# Swapping residues in a nanobody against an HTH LytTR-type domain

The target is a bacterial HTH LytTR-type domain-containing protein.

Target sequence: MSSKVLIISNANELVRVKPERIVYVESDGNYSTMVLHDKTEHVFTMNLAHCQQMMEDQLGKEAMTFIRIGKSLIVNRAYIFKINVNKQQLVMSNMEVNQAFTLQASKEALKQLKTLIESEKEGKL

Starting nanobody, numbered sequentially along the chain: QVQLQESGGGSVQPGGSLTLSCAASGYTDSIYLMGWFRQAPGKENEGVAAIDSDEGYTTYADSVKGRFTISRDNAKDTVYLRMNSLKPEDTAIYYCASVLYGGRGWRNPDYWGQGTQVTVSS

The two are predicted to dock like this:
């Protein structure tokens, strides 16, 4: 299935990004920061629930790679390298440039995510 | 674990109204999204409406926009679906569903209720 392109636009700016470049989206409630595979960031004025719906609307089934892991965090499961429940640690890795992103999430959310990955036949990172 | 219990189904005439309720119990703090699916005879399951537990953001299927309203009562971990202007094509088993942080997402919810029948016929 071919990848779609996510478009984020406002009065002054338009950003086009392929979903496979997005590692995670983090929110402070009013602003969301999209972090890409090369660690570049894009900040936009959208709460996380709205961001999640925008991704669903534009990407359809491809949006299933993005997992809401907490009130402030959406991650791309294709980048998950390591889950440590006891340390509340989620390590994301971009194999192309050997970069790692270490994120924090609740034990409960990480347990659920670990179970999800264990139960599914997923594509490779 | 999360348990979901629906209520409020029944039979009405076209143009009528019903309100469905879904009460969540168990580890409800892990739920970020709750809502409703429906399955009509011989058809696939379809999402109807969902509400975000943190921000209250709502979504609706195109077929129900303007007629159905989803709402919640966080103190009771309860979600409601008010269905107005009901049509025969709204006849289905309605299922409550929930998605957890770290879960599969709205296309494949983590927990389901048992379903409640809604029948719209003259």

All structures and binding outcomes here are computed from modeled complexes, and none is measured.

## 1. E55->N and G103->A

Following E55->N and G103->A, the binder is predicted to bind much less tightly. Its E55, in CDR2, rests against target N47 and hydrogen-bonds to the backbone of A49, while its G103, in CDR3, only grazes target I67, Q112 and L116. The variant cannot be placed reliably. Either the shorter, neutral side chain or the added methyl group could be responsible, and the starting design remains the parent sequence.

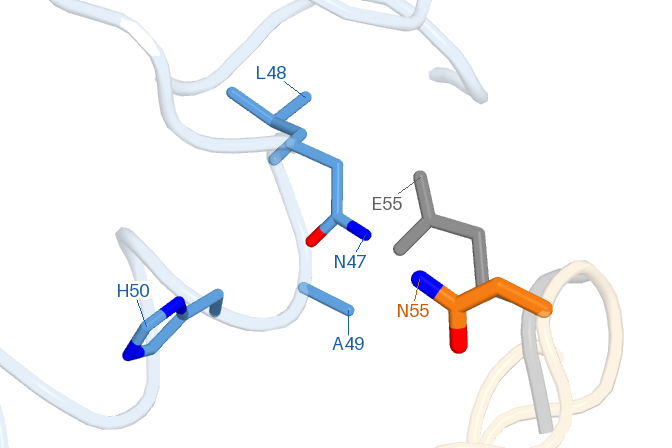
E55->N overlaid on the parent's pose near target N47 and A49, with the old side chain gray, the new one orange and target residues blue. In every panel, a dashed line is a polar contact in that particular model; the description keeps to bonds found in a majority of the models.

## 2. G102->K

Provided G102->K is present, the binder's hold is expected to loosen sharply. G102 in CDR3 makes backbone-to-backbone hydrogen bonds with target R68 and L113, and with lysine no dependable complex emerges. Such a close approach probably leaves little room for a side chain, so the parent keeps its glycine.

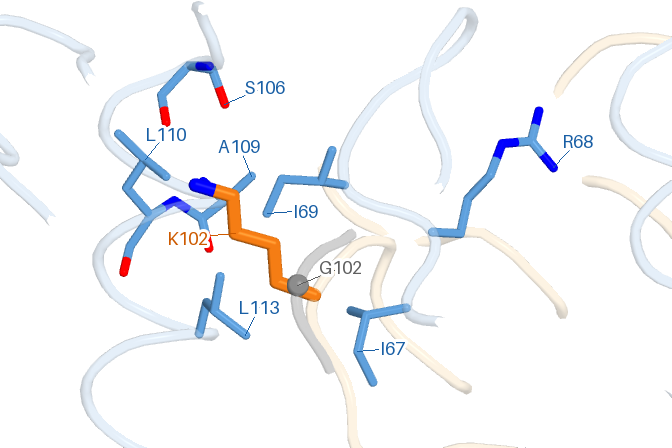
G102->K overlaid on the parent's pose near target R68, A109 and L113.

## 3. D52->E and D110->E

The D52->E, D110->E variant's predicted engagement fades steeply. Binder D52 in CDR2 touches target A49 and forms a salt bridge with R68, while binder D110 in CDR3 brushes target Q112. Both swaps preserve charge, yet the binding mode becomes uncertain. An extra methylene may misplace a carboxylate, and neither swap is kept.

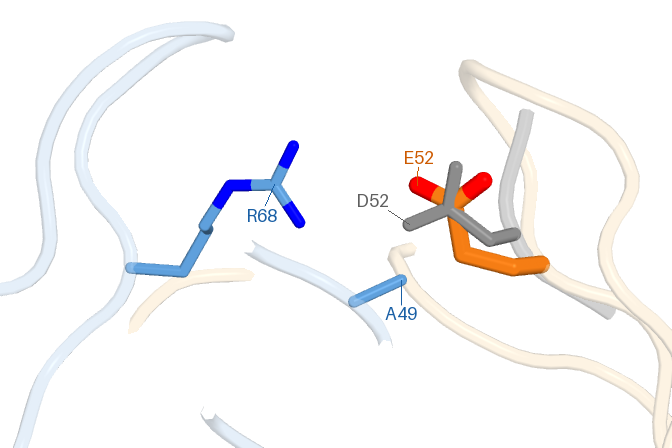
D52->E beside target A49 and R68.

## 4. E55->K and R107->S

With E55->K and R107->S, the predicted outcome is a binder far looser than the parent sequence. R107 in CDR3 forms a salt bridge with target E56 and lies along G60, K61 and M64. Serine has neither the charge nor the reach for this, and lysine at binder position 55 reverses the charge beside target A49. With no trustworthy pose to separate these effects, both are dropped.

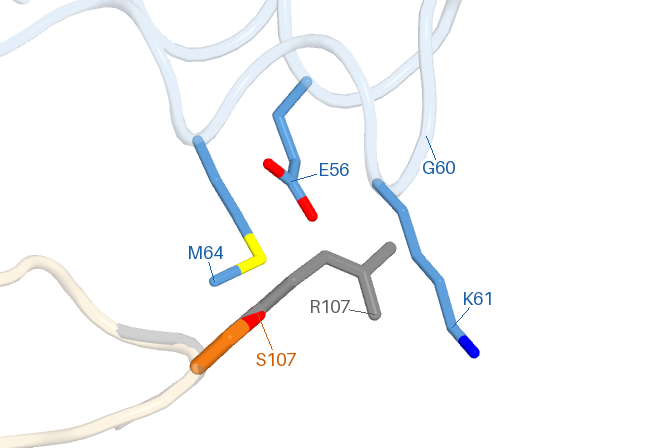
R107->S overlaid on the parent's pose near target E56, K61 and M64.

## 5. Y32->R and G102->F

Put simply, Y32->R with G102->F makes the modeled binder stick far less tightly. Y32 in CDR1 hydrogen-bonds to target Q52 and leans against both Q52 and R68. The variant's placement is unresolved, but arginine might repel R68, and phenylalanine might crowd the backbone contact. The parent stands.

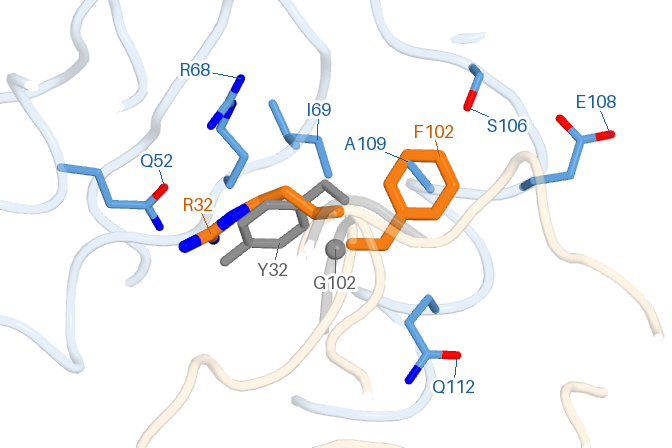
G102->F and Y32->R overlaid on the parent's pose near target Q52, R68 and A109.

## 6. Y57->S and G102->Q

For the Y57->S, G102->Q variant, predicted binding deteriorates badly. The ring of Y57 in CDR2 covers target helix residues A49, H50 and Q53, a surface too broad for serine. Glutamine also adds bulk at binder position 102. Either could explain the lack of a convincing complex, and neither carries forward.

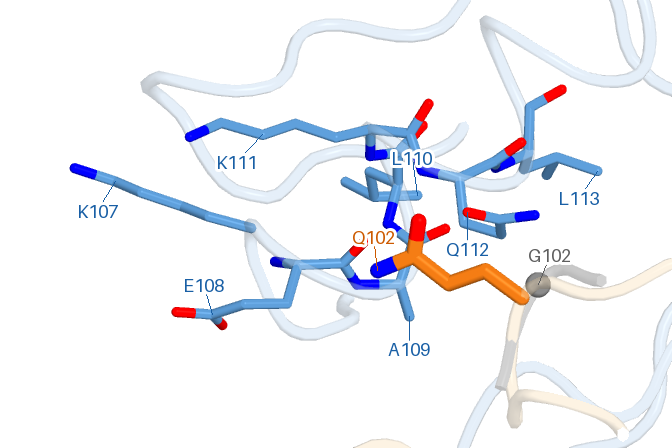
G102->Q overlaid on the parent's pose near target A109, Q112 and L113.

## 7. Y101->S and G102->H

Following Y101->S and G102->H, the binder is expected to bind far more weakly. Y101 in CDR3 lies along the target stretch from R68 to K71. The variant, which finds no clear position, removes that ring and adds one next door, where space seems scarce. The parent is unchanged.

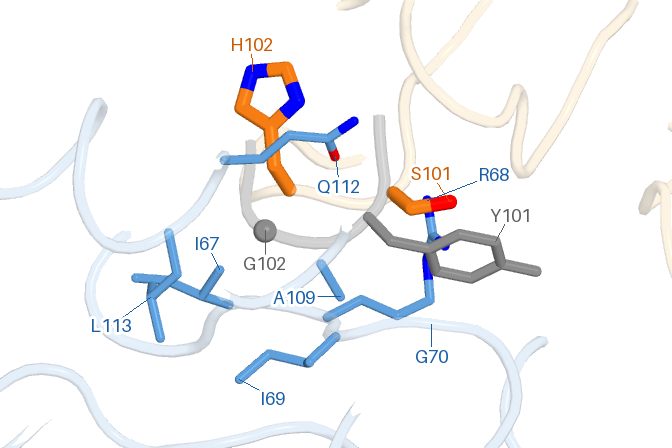
G102->H and Y101->S near target R68, I69, G70 and L113.

## 8. E55->N and R104->Y

Provided E55->N and R104->Y are present, the binder's hold is predicted to tighten. In CDR3, R104 contacts only target L116, whereas tyrosine reaches M64, L116, E120 and L125 and hydrogen-bonds to E120. Binder N55 gives up the bond to the target's A49 backbone for one to N47.

An aromatic ring plausibly suits this largely hydrophobic patch, although neither swap is tested alone. E55->N can evidently be accommodated, which casts suspicion on G103->A in the first variant. This variant becomes the parent sequence.

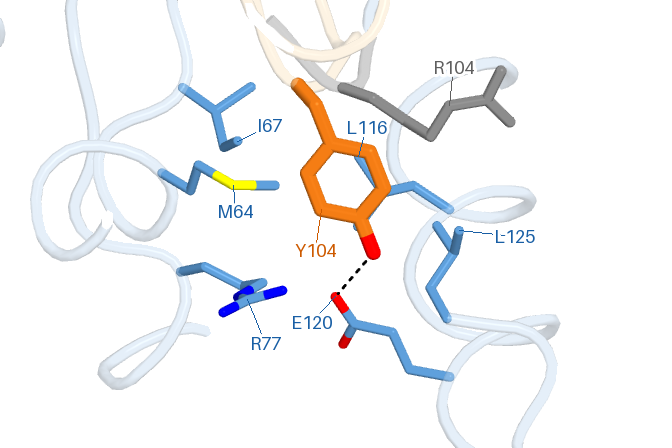
R104->Y among target M64, L116, E120 and L125.

## 9. S30->H and Y32->L

The S30->H, Y32->L variant's computed engagement drops heavily. S30 in CDR1 makes only glancing contact with target E108, and histidine is considerably larger. Leucine cannot supply binder Y32's hydrogen bond to target Q52. Without a credible pose the cause stays open, and both swaps are set aside.

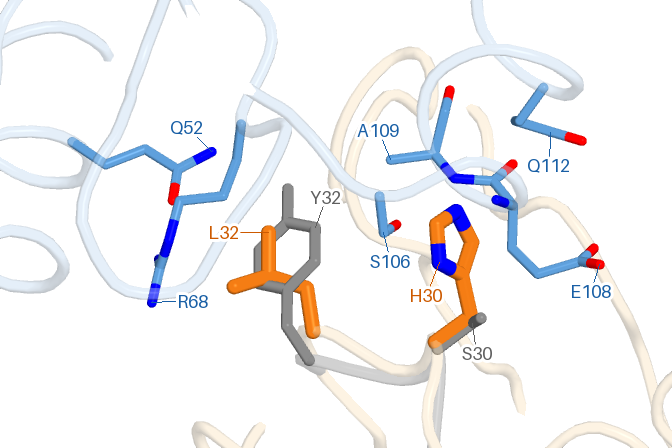
Y32->L and S30->H overlaid on the parent's pose near target Q52, R68 and E108.

## 10. D54->Y and Y104->K

With D54->Y and Y104->K, the prediction is a much looser binder, which is discarded. D54 in CDR2 forms a salt bridge with target R68 and touches K71, and tyrosine removes its charge. Lysine takes away the ring resting on target M64, L116 and L125. Both losses may matter, but the modeled arrangement is too uncertain to tell.

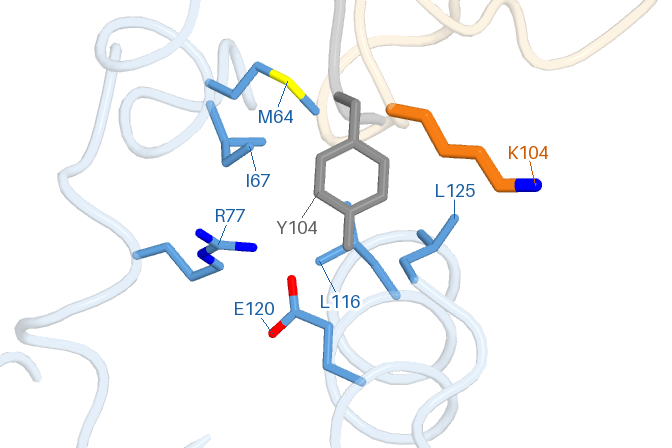
Y104->K overlaid on the parent's pose near target M64, L116, E120 and L125.

## 11. D54->S and Y57->H

Put simply, D54->S with Y57->H is predicted to make the binder stick much less well. Serine cannot pair charges with target R68, and histidine offers a smaller, more polar ring to target A49 and Q53. No reliable complex shows which matters more, and the parent stays.

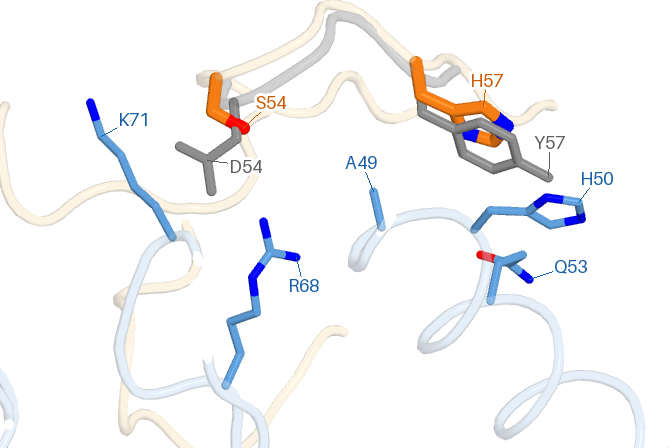
Y57->H and D54->S overlaid on the parent's pose near target A49, Q53, R68 and K71.

## 12. Y32->I

For the Y32->I variant, predicted binding worsens greatly, and the swap is dropped. The binder no longer settles into a clear position, and this time a single change is responsible. Branched, nonpolar isoleucine probably replaces neither the flat ring against target R68 nor the hydrogen bond to Q52.

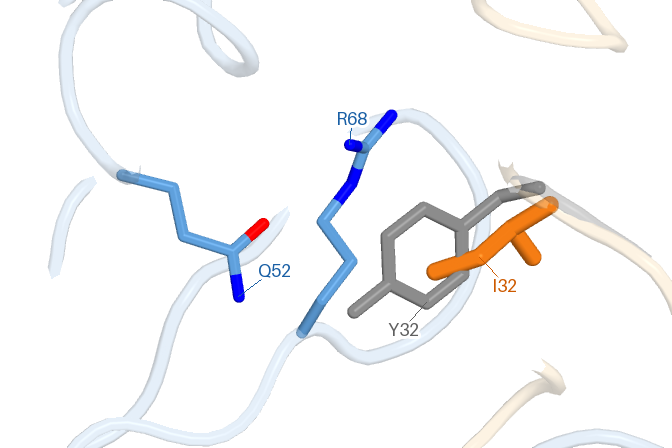
Y32->I beside target Q52 and R68.

## 13. Y32->D and G103->L

Following Y32->D and G103->L, the binder is expected to hold far less tightly. Aspartate could in principle attract target R68, but it lacks tyrosine's reach and surface. Leucine adds bulk where glycine skims target I67, Q112 and L116, and may restrict the loop. The pose is indeterminate, and neither swap is retained.

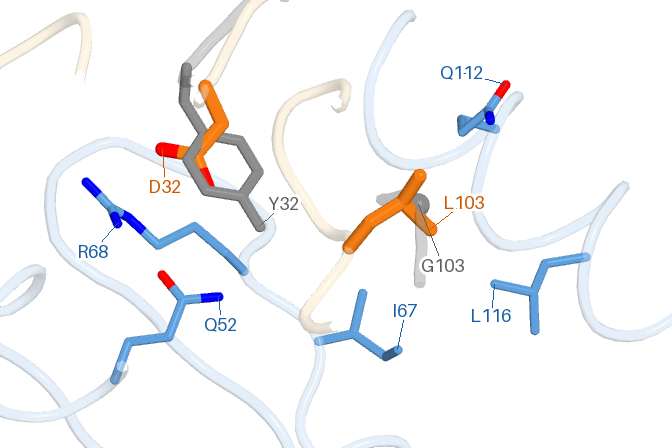
G103->L and Y32->D overlaid on the parent's pose near target Q52, I67, R68 and L116.

## 14. Y32->Q

Provided Y32->Q is present, the predicted hold loosens greatly. Glutamine keeps the hydrogen bond to target Q52 and the contact with R68, but no longer nestles against Q52. Elsewhere, binder D54 gains a salt bridge with target K71 and binder Y104 reaches target I67, while binder R107 loses its bridge to target E56.

These mixed changes do not fully explain so large a drop. They suggest that the hydrogen bond is not enough without the ring, and the parent keeps Y32.

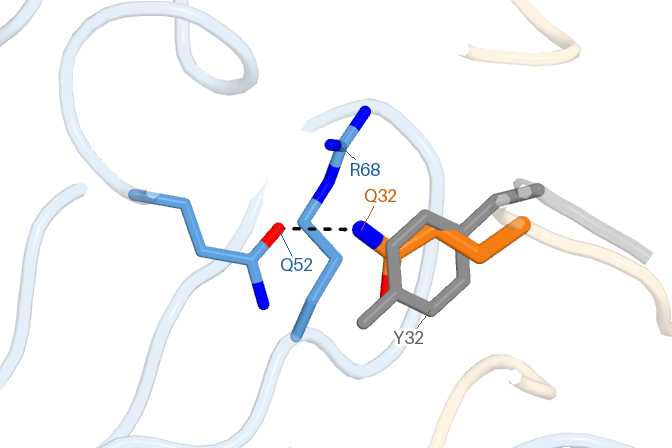
Y32->Q beside target Q52 and R68.

## 15. D54->T and G102->D

The D54->T, G102->D variant's engagement is predicted to fade drastically. Threonine forfeits the salt bridge to target R68, and aspartate adds a charged side chain where the binder's backbone bonds to that same residue. Crowding is again plausible, though no firm pose confirms it. The parent stands.

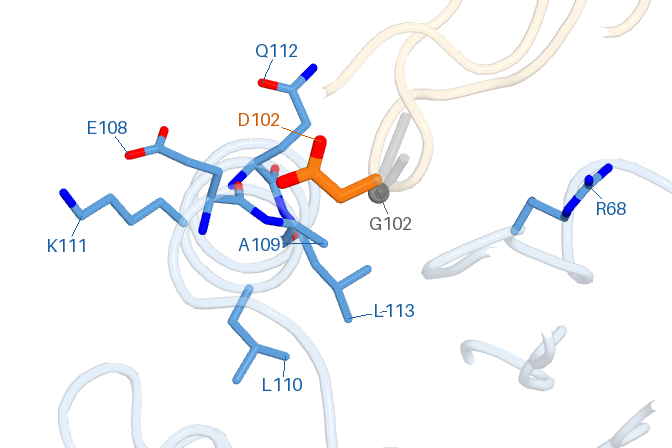
G102->D overlaid on the parent's pose near target R68, A109 and L113.

## 16. Y104->W

With Y104->W, the predicted outcome is a binder tighter than the parent sequence. Tryptophan keeps the contacts with target M64, L116, E120 and L125 and adds R77, while binder L100 regains contact with target Q112. The hydrogen bond to E120 disappears, so broad aromatic coverage appears to be worth more here than that bond. This variant becomes the parent.

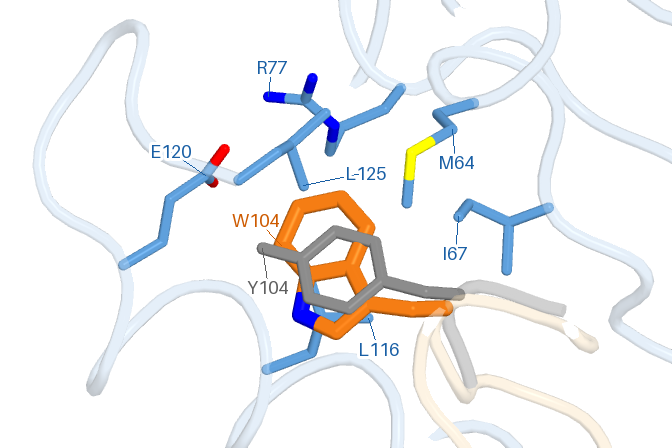
Y104->W among target M64, R77, L116, E120 and L125.

## 17. Y32->F and D52->E

Put simply, Y32->F with D52->E leaves the modeled binder sticking far less tightly. Phenylalanine keeps the ring but lacks the hydroxyl for bonding to target Q52, and glutamate lengthens the side chain bridging to target R68. The complex is poorly defined, and D52->E also appears in an earlier weakened variant, so the hydroxyl cannot be singled out. Both swaps are dropped.

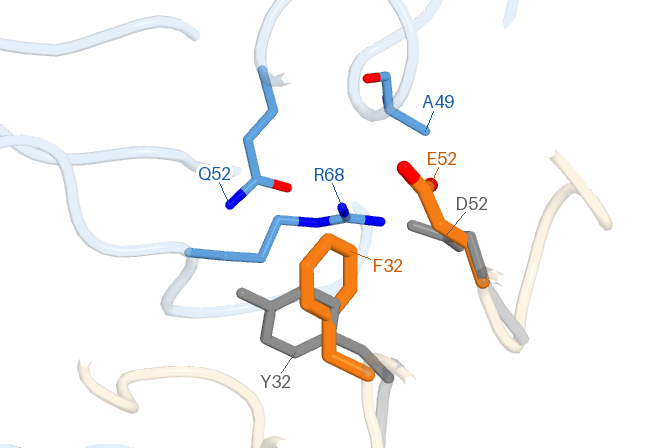
Y32->F and D52->E overlaid on the parent's pose near target A49, Q52 and R68.

## 18. D52->Y and N55->E

For the D52->Y, N55->E variant, predicted binding improves greatly. Binder Y52 keeps the contact with target A49 and trades the R68 salt bridge for a hydrogen bond to target Q53. Restored binder E55 replaces its predecessor's hydrogen bond to target N47 with one to the A49 backbone, rests against both residues, and forms a salt bridge with R68. Binder D54 loses its own bridge to R68.

The swaps may cooperate, with glutamate taking over the charge pairing while tyrosine engages the helix, but their shares cannot be separated. Both are kept.

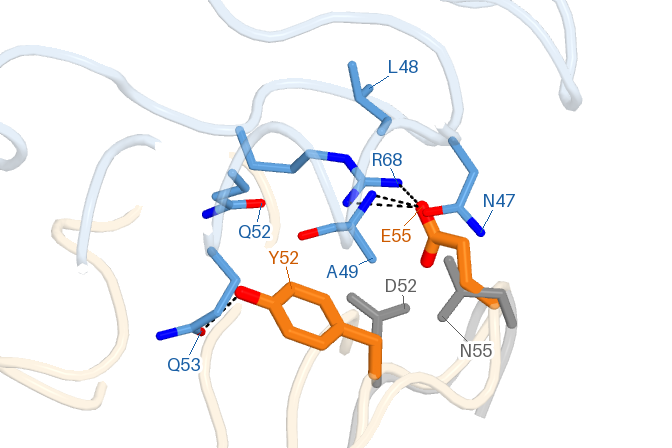
N55->E and D52->Y near target N47, A49, Q53 and R68.

## What this target wants from a binder

The last variant is the best overall, with a confidently modeled interface and far stronger predicted binding than the start. Its net swaps are D52->Y and R104->W.

Final sequence: QVQLQESGGGSVQPGGSLTLSCAASGYTDSIYLMGWFRQAPGKENEGVAAIYSDEGYTTYADSVKGRFTISRDNAKDTVYLRMNSLKPEDTAIYYCASVLYGGWGWRNPDYWGQGTQVTVSS

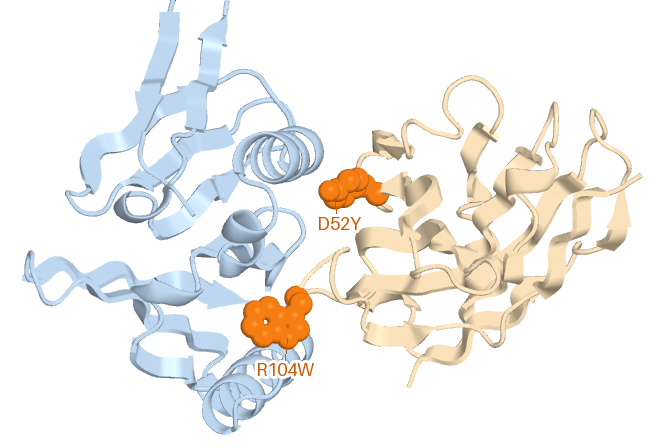
The final complex, with the target pale blue, the binder pale orange and side chains that differ from the start as orange spheres.

In CDR3, the predictions favor a large aromatic at binder position 104, with tryptophan the best tried, against target M64, R77, L116 and L125. They favor glycine at 102, whose backbone bonds to target R68. Binder Y101 along target R68 to K71, and binder R107 paired with target E56, seem worth keeping, though each is changed only alongside another swap.

In CDR1 and CDR2, the predictions favor Y32, with its ring against target R68 and its hydrogen bond to Q52. They also favor Y52 together with E55, which provide a hydrogen bond to target Q53 and an acidic partner for R68. Binder Y57 covers the neighboring target helix, and binder D54 touches target K71.

The clearest things to avoid are replacing binder Y32 and adding a side chain at 102. On weaker evidence from paired swaps, the predictions also discourage bulk at 103, glutamate at 52, smaller residues at 57 and losing D54.